# Side-chain changes in an antibody Fv against a DUF7352 protein

The target was a DUF7352 domain-containing protein from Pseudomonadota.

Target sequence: MKTIWKYTLQPDIILEMPAGAEVLSVREQGDEINMWALVDPNAEKEERRFMGFGTGHDVPSAMFKKFIGTAHLQGGSLVFHVFETYL

Starting Fv, numbered sequentially along each chain: VH: EVQLVESGGGLVQPGGSLRLSCAASGFTVSDYYMHWVRQAPGKGLEWVASINPYGGSTYYADSVKGRFTISADTSKNTAYLQMNSLRAEDTAVYYCARDLLDIKKGEGYAFDYWGQGTLVTVSS VL: DIQMTQSPSSLSASVGDRVTITCRASQSNWGYDAWYQQKPGKAPKLLIYSIFFLQSGVPSRFSGSRSGTDFTLTISSLQPEDFATYYCQQADVSSYTFGQGTKVEIK

Co-folded model of the target and the binder:
Amino acid sequence: MKTIWKYTLQPDIILEMPAGAEVLSVREQGDEINMWALVDPNAEKEERRFMGFGTGHDVPSAMFKKFIGTAHLQGGSLVFHVFETYL
Amino acid sequence: EVQLVESGGGLVQPGGSLRLSCAASGFTVSDYYMHWVRQAPGKGLEWVASINPYGGSTYYADSVKGRFTISADTSKNTAYLQMNSLRAEDTAVYYCARDLLDIKKGEGYAFDYWGQGTLVTVSS
Amino acid sequence: DIQMTQSPSSLSASVGDRVTITCRASQSNWGYDAWYQQKPGKAPKLLIYSIFFLQSGVPSRFSGSRSGTDFTLTISSLQPEDFATYYCQQADVSSYTFGQGTKVEIK
Repeated sequence: MKTIWKYTLQPDIILEMPAGAEVLSVREQGDEINMWALVDPNAEKEERRFMGFGTGHDVPSAMFKKFIGTAHLQGGSLVFHVFETYL
Repeated sequence: EVQLVESGGGLVQPGGSLRLSCAASGFTVSDYYMHWVRQAPGKGLEWVASINPYGGSTYYADSVKGRFTISADTSKNTAYLQMNSLRAEDTAVYYCARDLLDIKKGEGYAFDYWGQGTLVTVSS
Repeated sequence: DIQMTQSPSSLSASVGDRVTITCRASQSNWGYDAWYQQKPGKAPKLLIYSIFFLQSGVPSRFSGSRSGTDFTLTISSLQPEDFATYYCQQADVSSYTFGQGTKVEIK
């Protein structure tokens, strides 16, 4: 049995997530950037890392596992591209 | 070579005005956000103002809003800080700085080149 | 605007010491970060941007990291030329905030 959980992100954050969780999307909600994942609530937790980077900024691309999405804060004046990274 | 040279500092009475200049060489001012940062004697750094020379958007610290105006003259490759209604707490060395990013590449956030500063003293 | 609390305000250290300086943002926030070095009578110099990246010409003994709202600058083996004041910065396009500074002195 699976459900959808929401995680509030920070620019560099390690989250405890159920094993096998499938990241669905990322989007701004107010001044927050939130991520939704399809999870098995009964699975053992594991750590997963997520990072955000501004447009034109240097990025540690060797650390990237997957692009998640782009969020726009402050009416678009603050833009972050969110990736899952290795720990 | 990138250089930034501030000028226009000096002694001024409270309530007075000064205009600071930041002459740039080695790059085109219209390609970069330009910034003013100040440092009171013996104190830390305080951001003052920024300008996007493309389109002219300007941003100010709350402590100077309504009193200071940042501008740029691309024909002279120079940024300016007009300071009005000066107060004793505005006494500082004023640095101009260039943003790390060319505006065509993204939004700026860090200052890779700085001038040597110009002193503004506000005192009776 | 986000408040940046830098600690310690000063420290004394010897050549060869490992030095760690911390900045804490007042709340969890999205912004861009940087670290600067300033010597007396000189303009600040950019050391680190985007958490880990060293500006060109900065020695590899300098490193940066972030955990939540905590930003750290580490000097792995302090050299004589590293005695200076260090500032963190966080920014977005419209607003820039510096920490109060950390003076690193010879003991």

All structures and binding outcomes described here were computed by a predictive model rather than measured.

## Heavy-chain K105L and G106K

Heavy-chain Lys105 and Gly106, in CDR-H3, only grazed target Thr55 and Gly56. Changing them together was predicted to be deleterious, and the starting design remained the template. The variant had no reliable pose; the loop may have needed glycine's flexibility, although neither change was tested alone.

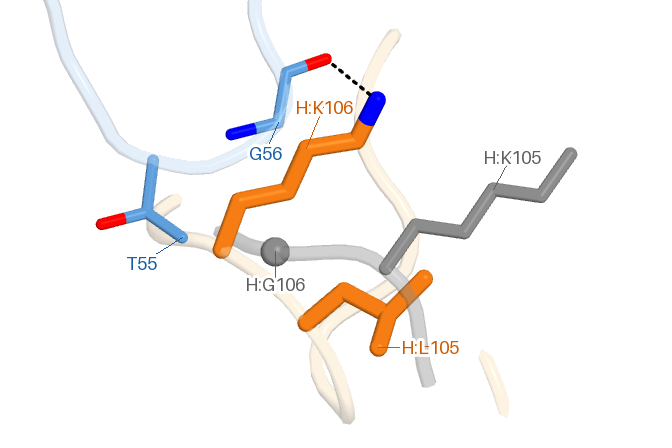
Heavy-chain K105L and G106K by target Thr55 and Gly56, with old side chains gray, new ones orange and target residues blue. In every panel, a dashed line is a polar contact in that particular model; the text goes by what most predictions agree on, which may be fewer bonds.

## Light-chain Y32N

Light-chain Tyr32, in CDR-L1, packed against target Gly54, His57, Leu78 and Phe80. Asparagine here was predicted to be deleterious and was not kept. The complex could not be modelled with confidence, perhaps because a short amide could not cover this largely nonpolar patch.

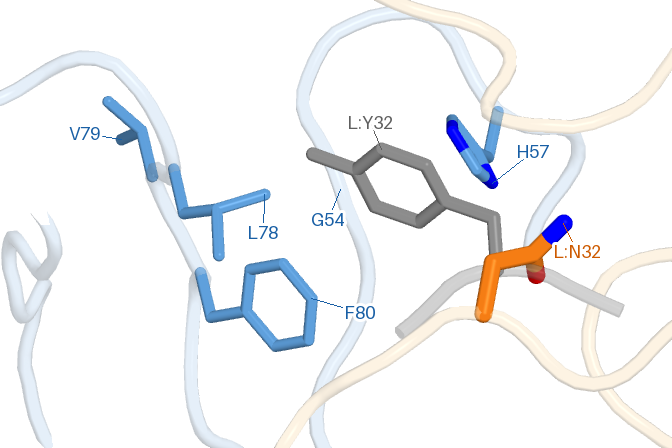
Light-chain Y32N with target Gly54, His57, Leu78, Val79 and Phe80.

## Light-chain Y32W

The same tyrosine next became tryptophan, a larger aromatic residue. The predicted effect was deleterious, leaving the template unchanged. No dependable pose emerged, suggesting that the site required a particular shape as well as a ring.

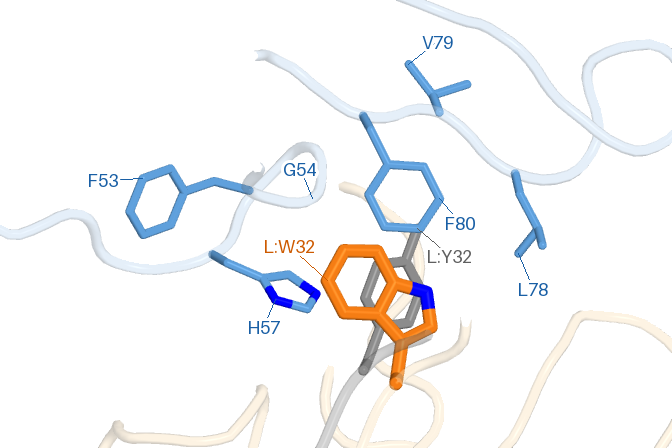
Light-chain Y32W amid target Phe53, Gly54, His57, Leu78, Val79 and Phe80.

## Heavy-chain Y109I and light-chain S28E

Heavy-chain Tyr109, in CDR-H3, rested on target His57, while light-chain Ser28, in CDR-L1, hydrogen-bonded to target Gln10. The paired changes were predicted to be deleterious and were dropped. The binding arrangement became uncertain, possibly through loss of the ring, the serine's bond or both.

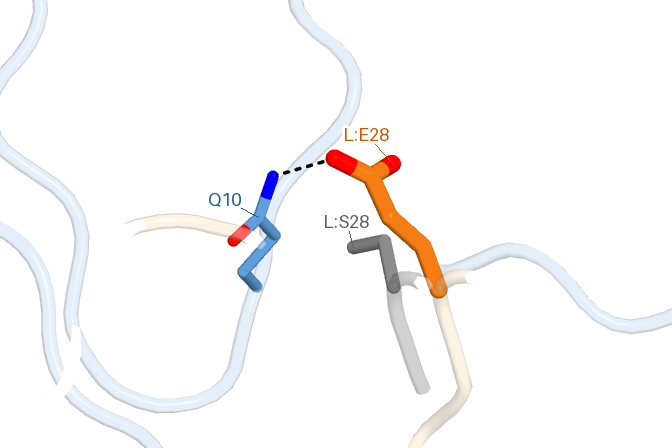
Light-chain S28E beside target Gln10.

## Light-chain F53I and D92N

Light-chain Phe53, in CDR-L2, lay against target Asp58, Val59 and Pro60. Light-chain Asp92, in CDR-L3, hydrogen-bonded to target Gln74 and touched Leu78. This variant was predicted to be beneficial and became the template.

Ile53 retained only the contact with target Asp58, and Asn92 packed on target Gln74 and Leu78 without the hydrogen bond. Elsewhere, light-chain Tyr32 gained a hydrogen bond to the target's Val79 backbone, and light-chain Tyr49 gained contact with target His57. A smaller side chain or the removed charge may have let the Fv settle more favorably.

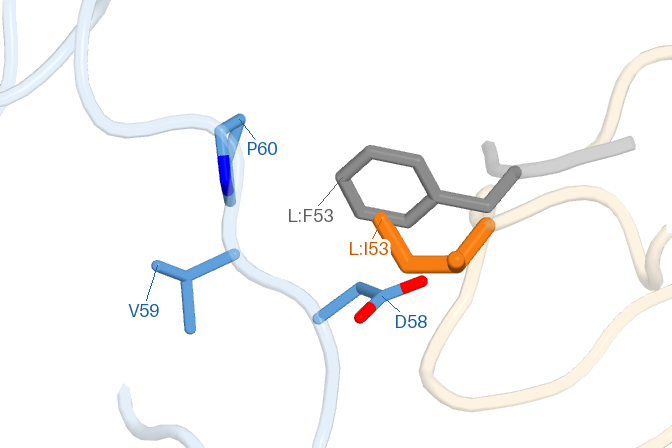
Light-chain F53I next to target Asp58, Val59 and Pro60.

## Heavy-chain Y109K and light-chain W30I

In this template, heavy-chain Tyr109 hydrogen-bonded to the target's Ser77 backbone and packed on Leu78. Light-chain Trp30, in CDR-L1, bonded to the target's Leu9 backbone and contacted Leu9, Gln10, Pro11, Ile33, Leu73 and Phe80. Replacing both was predicted to be strongly deleterious, so the template stood. The model found no convincing pose, plausibly because neither lysine nor isoleucine supplied a broad, flat packing surface.

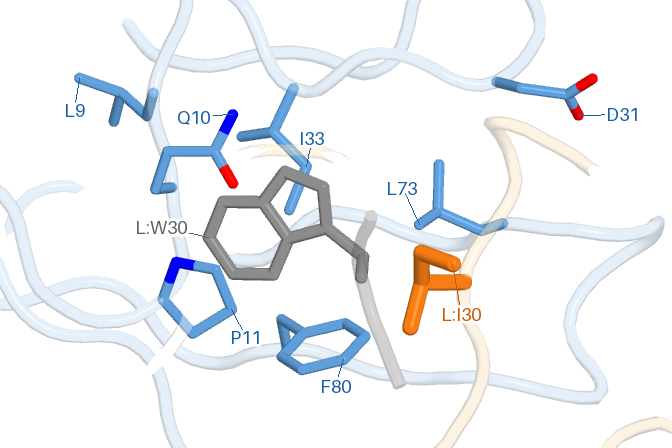
Light-chain W30I among target Leu9, Gln10, Pro11, Asp31, Ile33, Leu73 and Phe80.

## Heavy-chain G108S and light-chain D33P

Heavy-chain Gly108, in CDR-H3, brushed target His57; light-chain Asp33, in CDR-L1, had no persistent target contact. Together the changes were predicted to be beneficial, and both entered the template.

Ser108 still only brushed target His57, and Pro33 made no lasting contact. Light-chain Phe52 lost target Pro60, while light-chain Asn92 lost target Gln74 and Leu78. The contacts therefore did not explain the gain, though both new residues could have restricted loop motion.

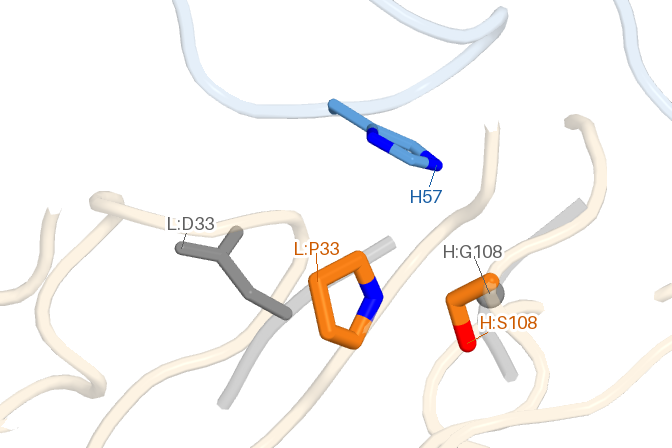
Heavy-chain G108S and light-chain D33P with target His57.

## Heavy-chain Y109D and light-chain Y49V

Heavy-chain Tyr109 still engaged target Ser77 and Leu78. Light-chain Tyr49, a framework residue, packed on target His57 and hydrogen-bonded to the Asp58 backbone. The combination was predicted to be deleterious and was set aside.

Asp109 bonded to target His57 instead, and Val49 kept only the His57 packing. Heavy-chain Glu107 gained target Thr55 and Val79, and light-chain Phe52 regained target Pro60. However, target His57 lost its hydrogen bonds with heavy-chain Glu107 and light-chain Ser50, and its packing with light-chain Tyr32. The new interactions apparently could not offset these losses and those of the replaced tyrosines.

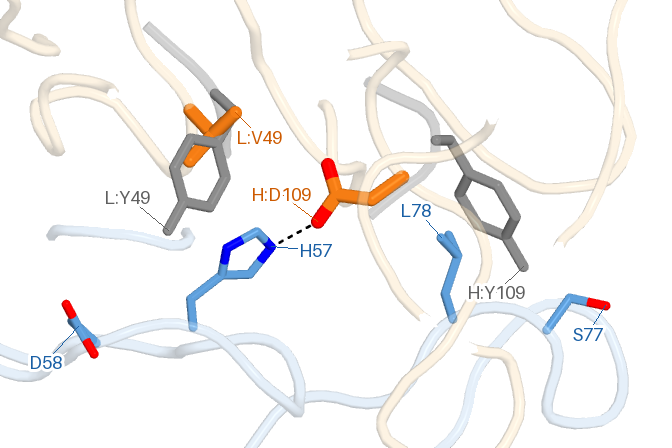
Heavy-chain Y109D and light-chain Y49V with target His57, Asp58, Ser77 and Leu78.

## Heavy-chain Y109L

Leucine alone replaced heavy-chain Tyr109, the partner of target Ser77 and Leu78. The prediction was strongly deleterious, and tyrosine stayed. No credible pose remained. Hydrophobicity seemed insufficient without tyrosine's flat ring and the reach of its hydroxyl.

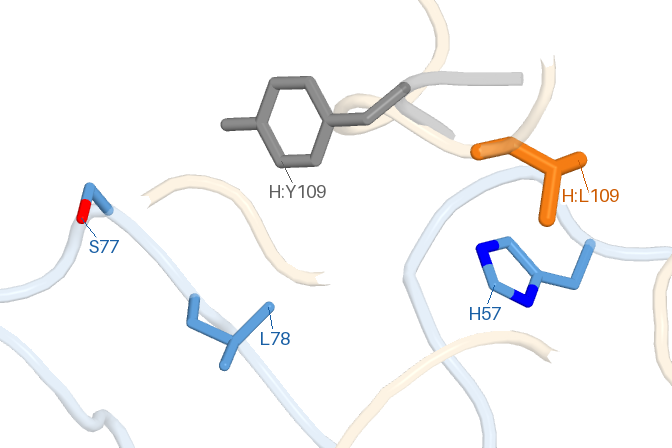
Heavy-chain Y109L near target His57, Ser77 and Leu78.

## Light-chain G31A and Y32I

Light-chain Gly31, in CDR-L1, lightly touched target Leu78 and Phe80. Neighboring Tyr32 packed on those residues, Gly54 and His57, and bonded to the target's Val79 backbone. These changes were predicted to be highly deleterious and were discarded. The Fv could not be placed reliably. Isoleucine lacked the ring and hydroxyl, and alanine may also have strained the loop.

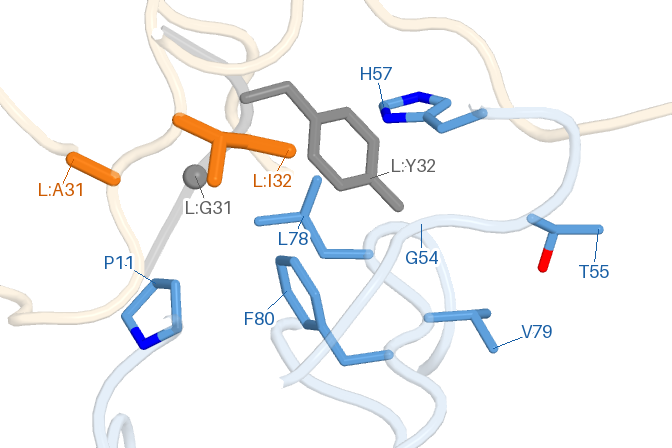
Light-chain G31A and Y32I with target Pro11, Gly54, Thr55, His57, Leu78, Val79 and Phe80.

## Light-chain W30A and Y32K

Light-chain Trp30 and Tyr32 covered adjoining target patches that met at Phe80. Exchanging them for alanine and lysine was predicted to be strongly deleterious, and the template was retained. The pose was unresolved, probably because CDR-L1 had lost much of its packing surface.

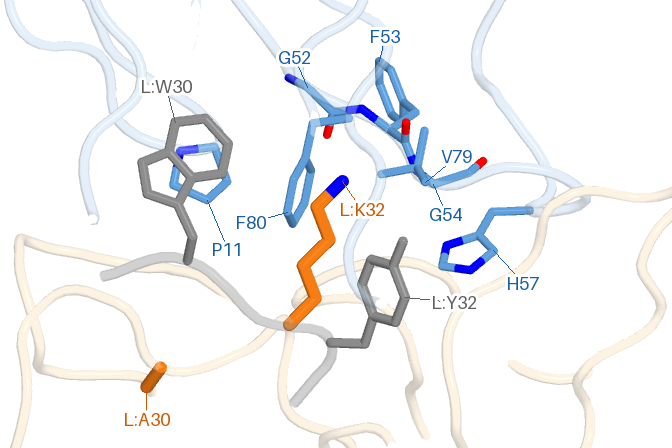
Light-chain W30A and Y32K, overlaid on the earlier design's pose, with target Pro11, Gly52, Phe53, Gly54, His57, Val79 and Phe80.

## Heavy-chain S108K and Y109R

Heavy-chain Ser108 skimmed target His57, next to Tyr109 on target Ser77 and Leu78. A strongly deleterious effect was predicted for the two changes, and neither was kept. No trustworthy complex was obtained. Long, charged side chains may have fitted poorly, though losing the tyrosine could have sufficed.

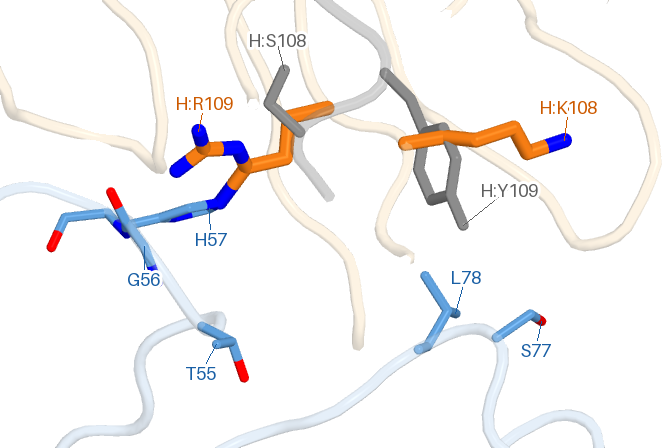
Heavy-chain S108K and Y109R with target Thr55, Gly56, His57, Ser77 and Leu78.

## Light-chain I51W

Light-chain Ile51, in CDR-L2, packed on target Pro11. Tryptophan was predicted to be beneficial, and this variant became the template. The new ring lay against target Asp12 and Met51 instead, while light-chain Phe52 left target Met51 and regained Pro60. The broad indole probably covered these strand residues more effectively than isoleucine could.

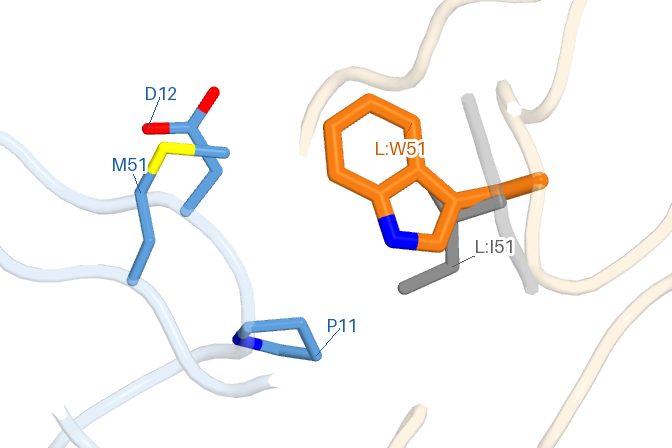
Light-chain I51W with target Pro11, Asp12 and Met51.

## Light-chain Y32K

Lysine by itself replaced light-chain Tyr32, which still packed between target Gly54, His57, Leu78 and Phe80 and bonded to Val79. The change was predicted to be severely deleterious and was not adopted. Again the pose was uncertain; a flexible, charged chain apparently could not substitute for the ring, even with light-chain Trp30 present.

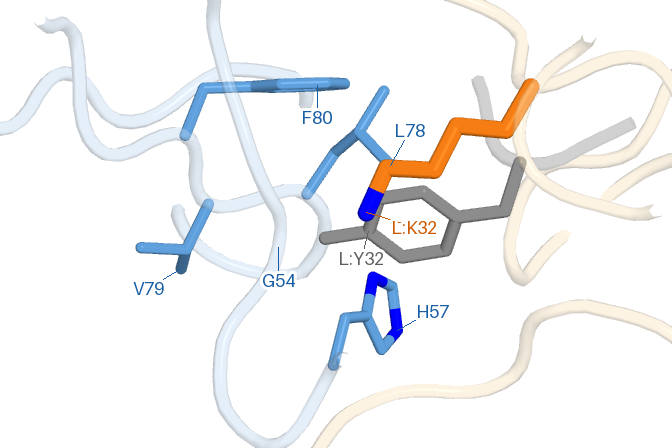
Light-chain Y32K with target Gly54, His57, Leu78, Val79 and Phe80.

## Heavy-chain E107L and light-chain Y32D

Heavy-chain Glu107, in CDR-H3, made a backbone hydrogen bond to target His57, which light-chain Tyr32 also touched. This pair was predicted to be strongly deleterious, leaving the template as it was. The model settled on no clear arrangement. Aspartate beside target Leu78 and Phe80 was a likely cause, and the leucine's contribution remained unknown.

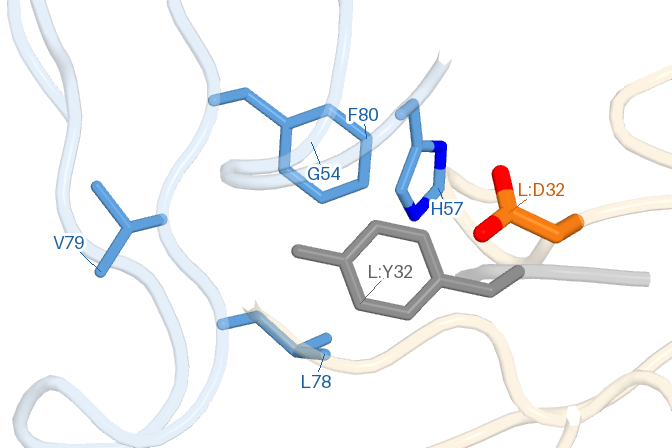
Light-chain Y32D with target Gly54, His57, Leu78, Val79 and Phe80.

## Heavy-chain A110S

Heavy-chain Ala110, in CDR-H3, had no consistent contact with the target. Serine was predicted to be beneficial and was carried forward. It made no consistent contact either, so any benefit was presumably indirect, perhaps through support of the loop bearing Tyr109.

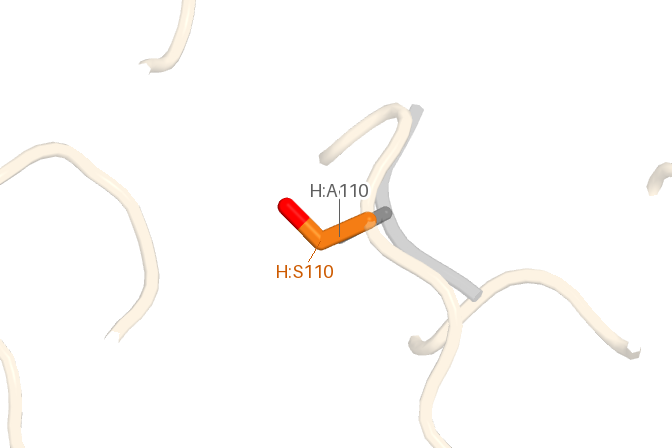
Heavy-chain A110S, with no target residue near enough to be drawn.

## The resulting design

The best design combined heavy-chain G108S and A110S with light-chain D33P, I51W, F53I and D92N. It was predicted to be far better than the start, with a confidently modelled interface.

Final sequence: VH: EVQLVESGGGLVQPGGSLRLSCAASGFTVSDYYMHWVRQAPGKGLEWVASINPYGGSTYYADSVKGRFTISADTSKNTAYLQMNSLRAEDTAVYYCARDLLDIKKGESYSFDYWGQGTLVTVSS VL: DIQMTQSPSSLSASVGDRVTITCRASQSNWGYPAWYQQKPGKAPKLLIYSWFILQSGVPSRFSGSRSGTDFTLTISSLQPEDFATYYCQQANVSSYTFGQGTKVEIK

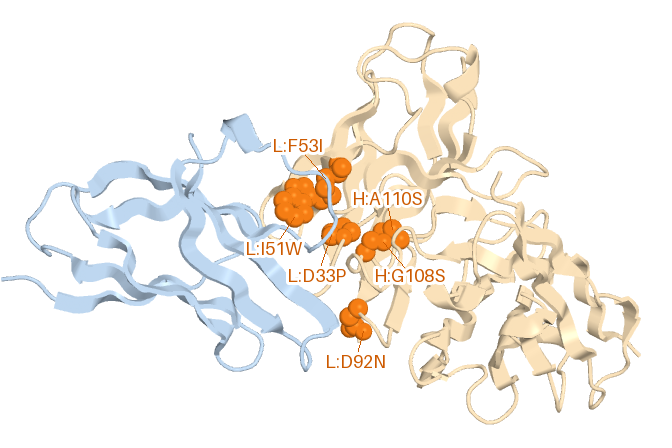
The whole final complex, with the target pale blue, the Fv pale orange and side chains differing from the start as orange spheres.

## What the predictions favored

The predictions favored aromatic side chains on the target's nonpolar patches, supported by hydrogen bonds to its backbone. The clearest preferences were for tyrosine at light-chain 32, against target Leu78, Val79 and Phe80, and at heavy-chain 109, against target Ser77 and Leu78. Every variant replacing either was predicted to be deleterious, including those with aliphatic or charged residues and, at light-chain 32, even tryptophan.

Tryptophan was favored at light-chain 51, over target Asp12 and Met51. Light-chain Trp30, spanning target Leu9 to Pro11, Ile33, Leu73 and Phe80, also appeared worth preserving, although it was never changed alone. The same caveat applied to heavy-chain Glu107 and light-chain Tyr49, which joined light-chain Ser50 around target His57.

The other predicted gains came with isoleucine and asparagine at light-chain 53 and 92, and with serine or proline at loop positions making little target contact. Overall, the predictions favored adjusting these surrounding positions and avoiding changes that shortened, charged or reshaped the central aromatic side chains.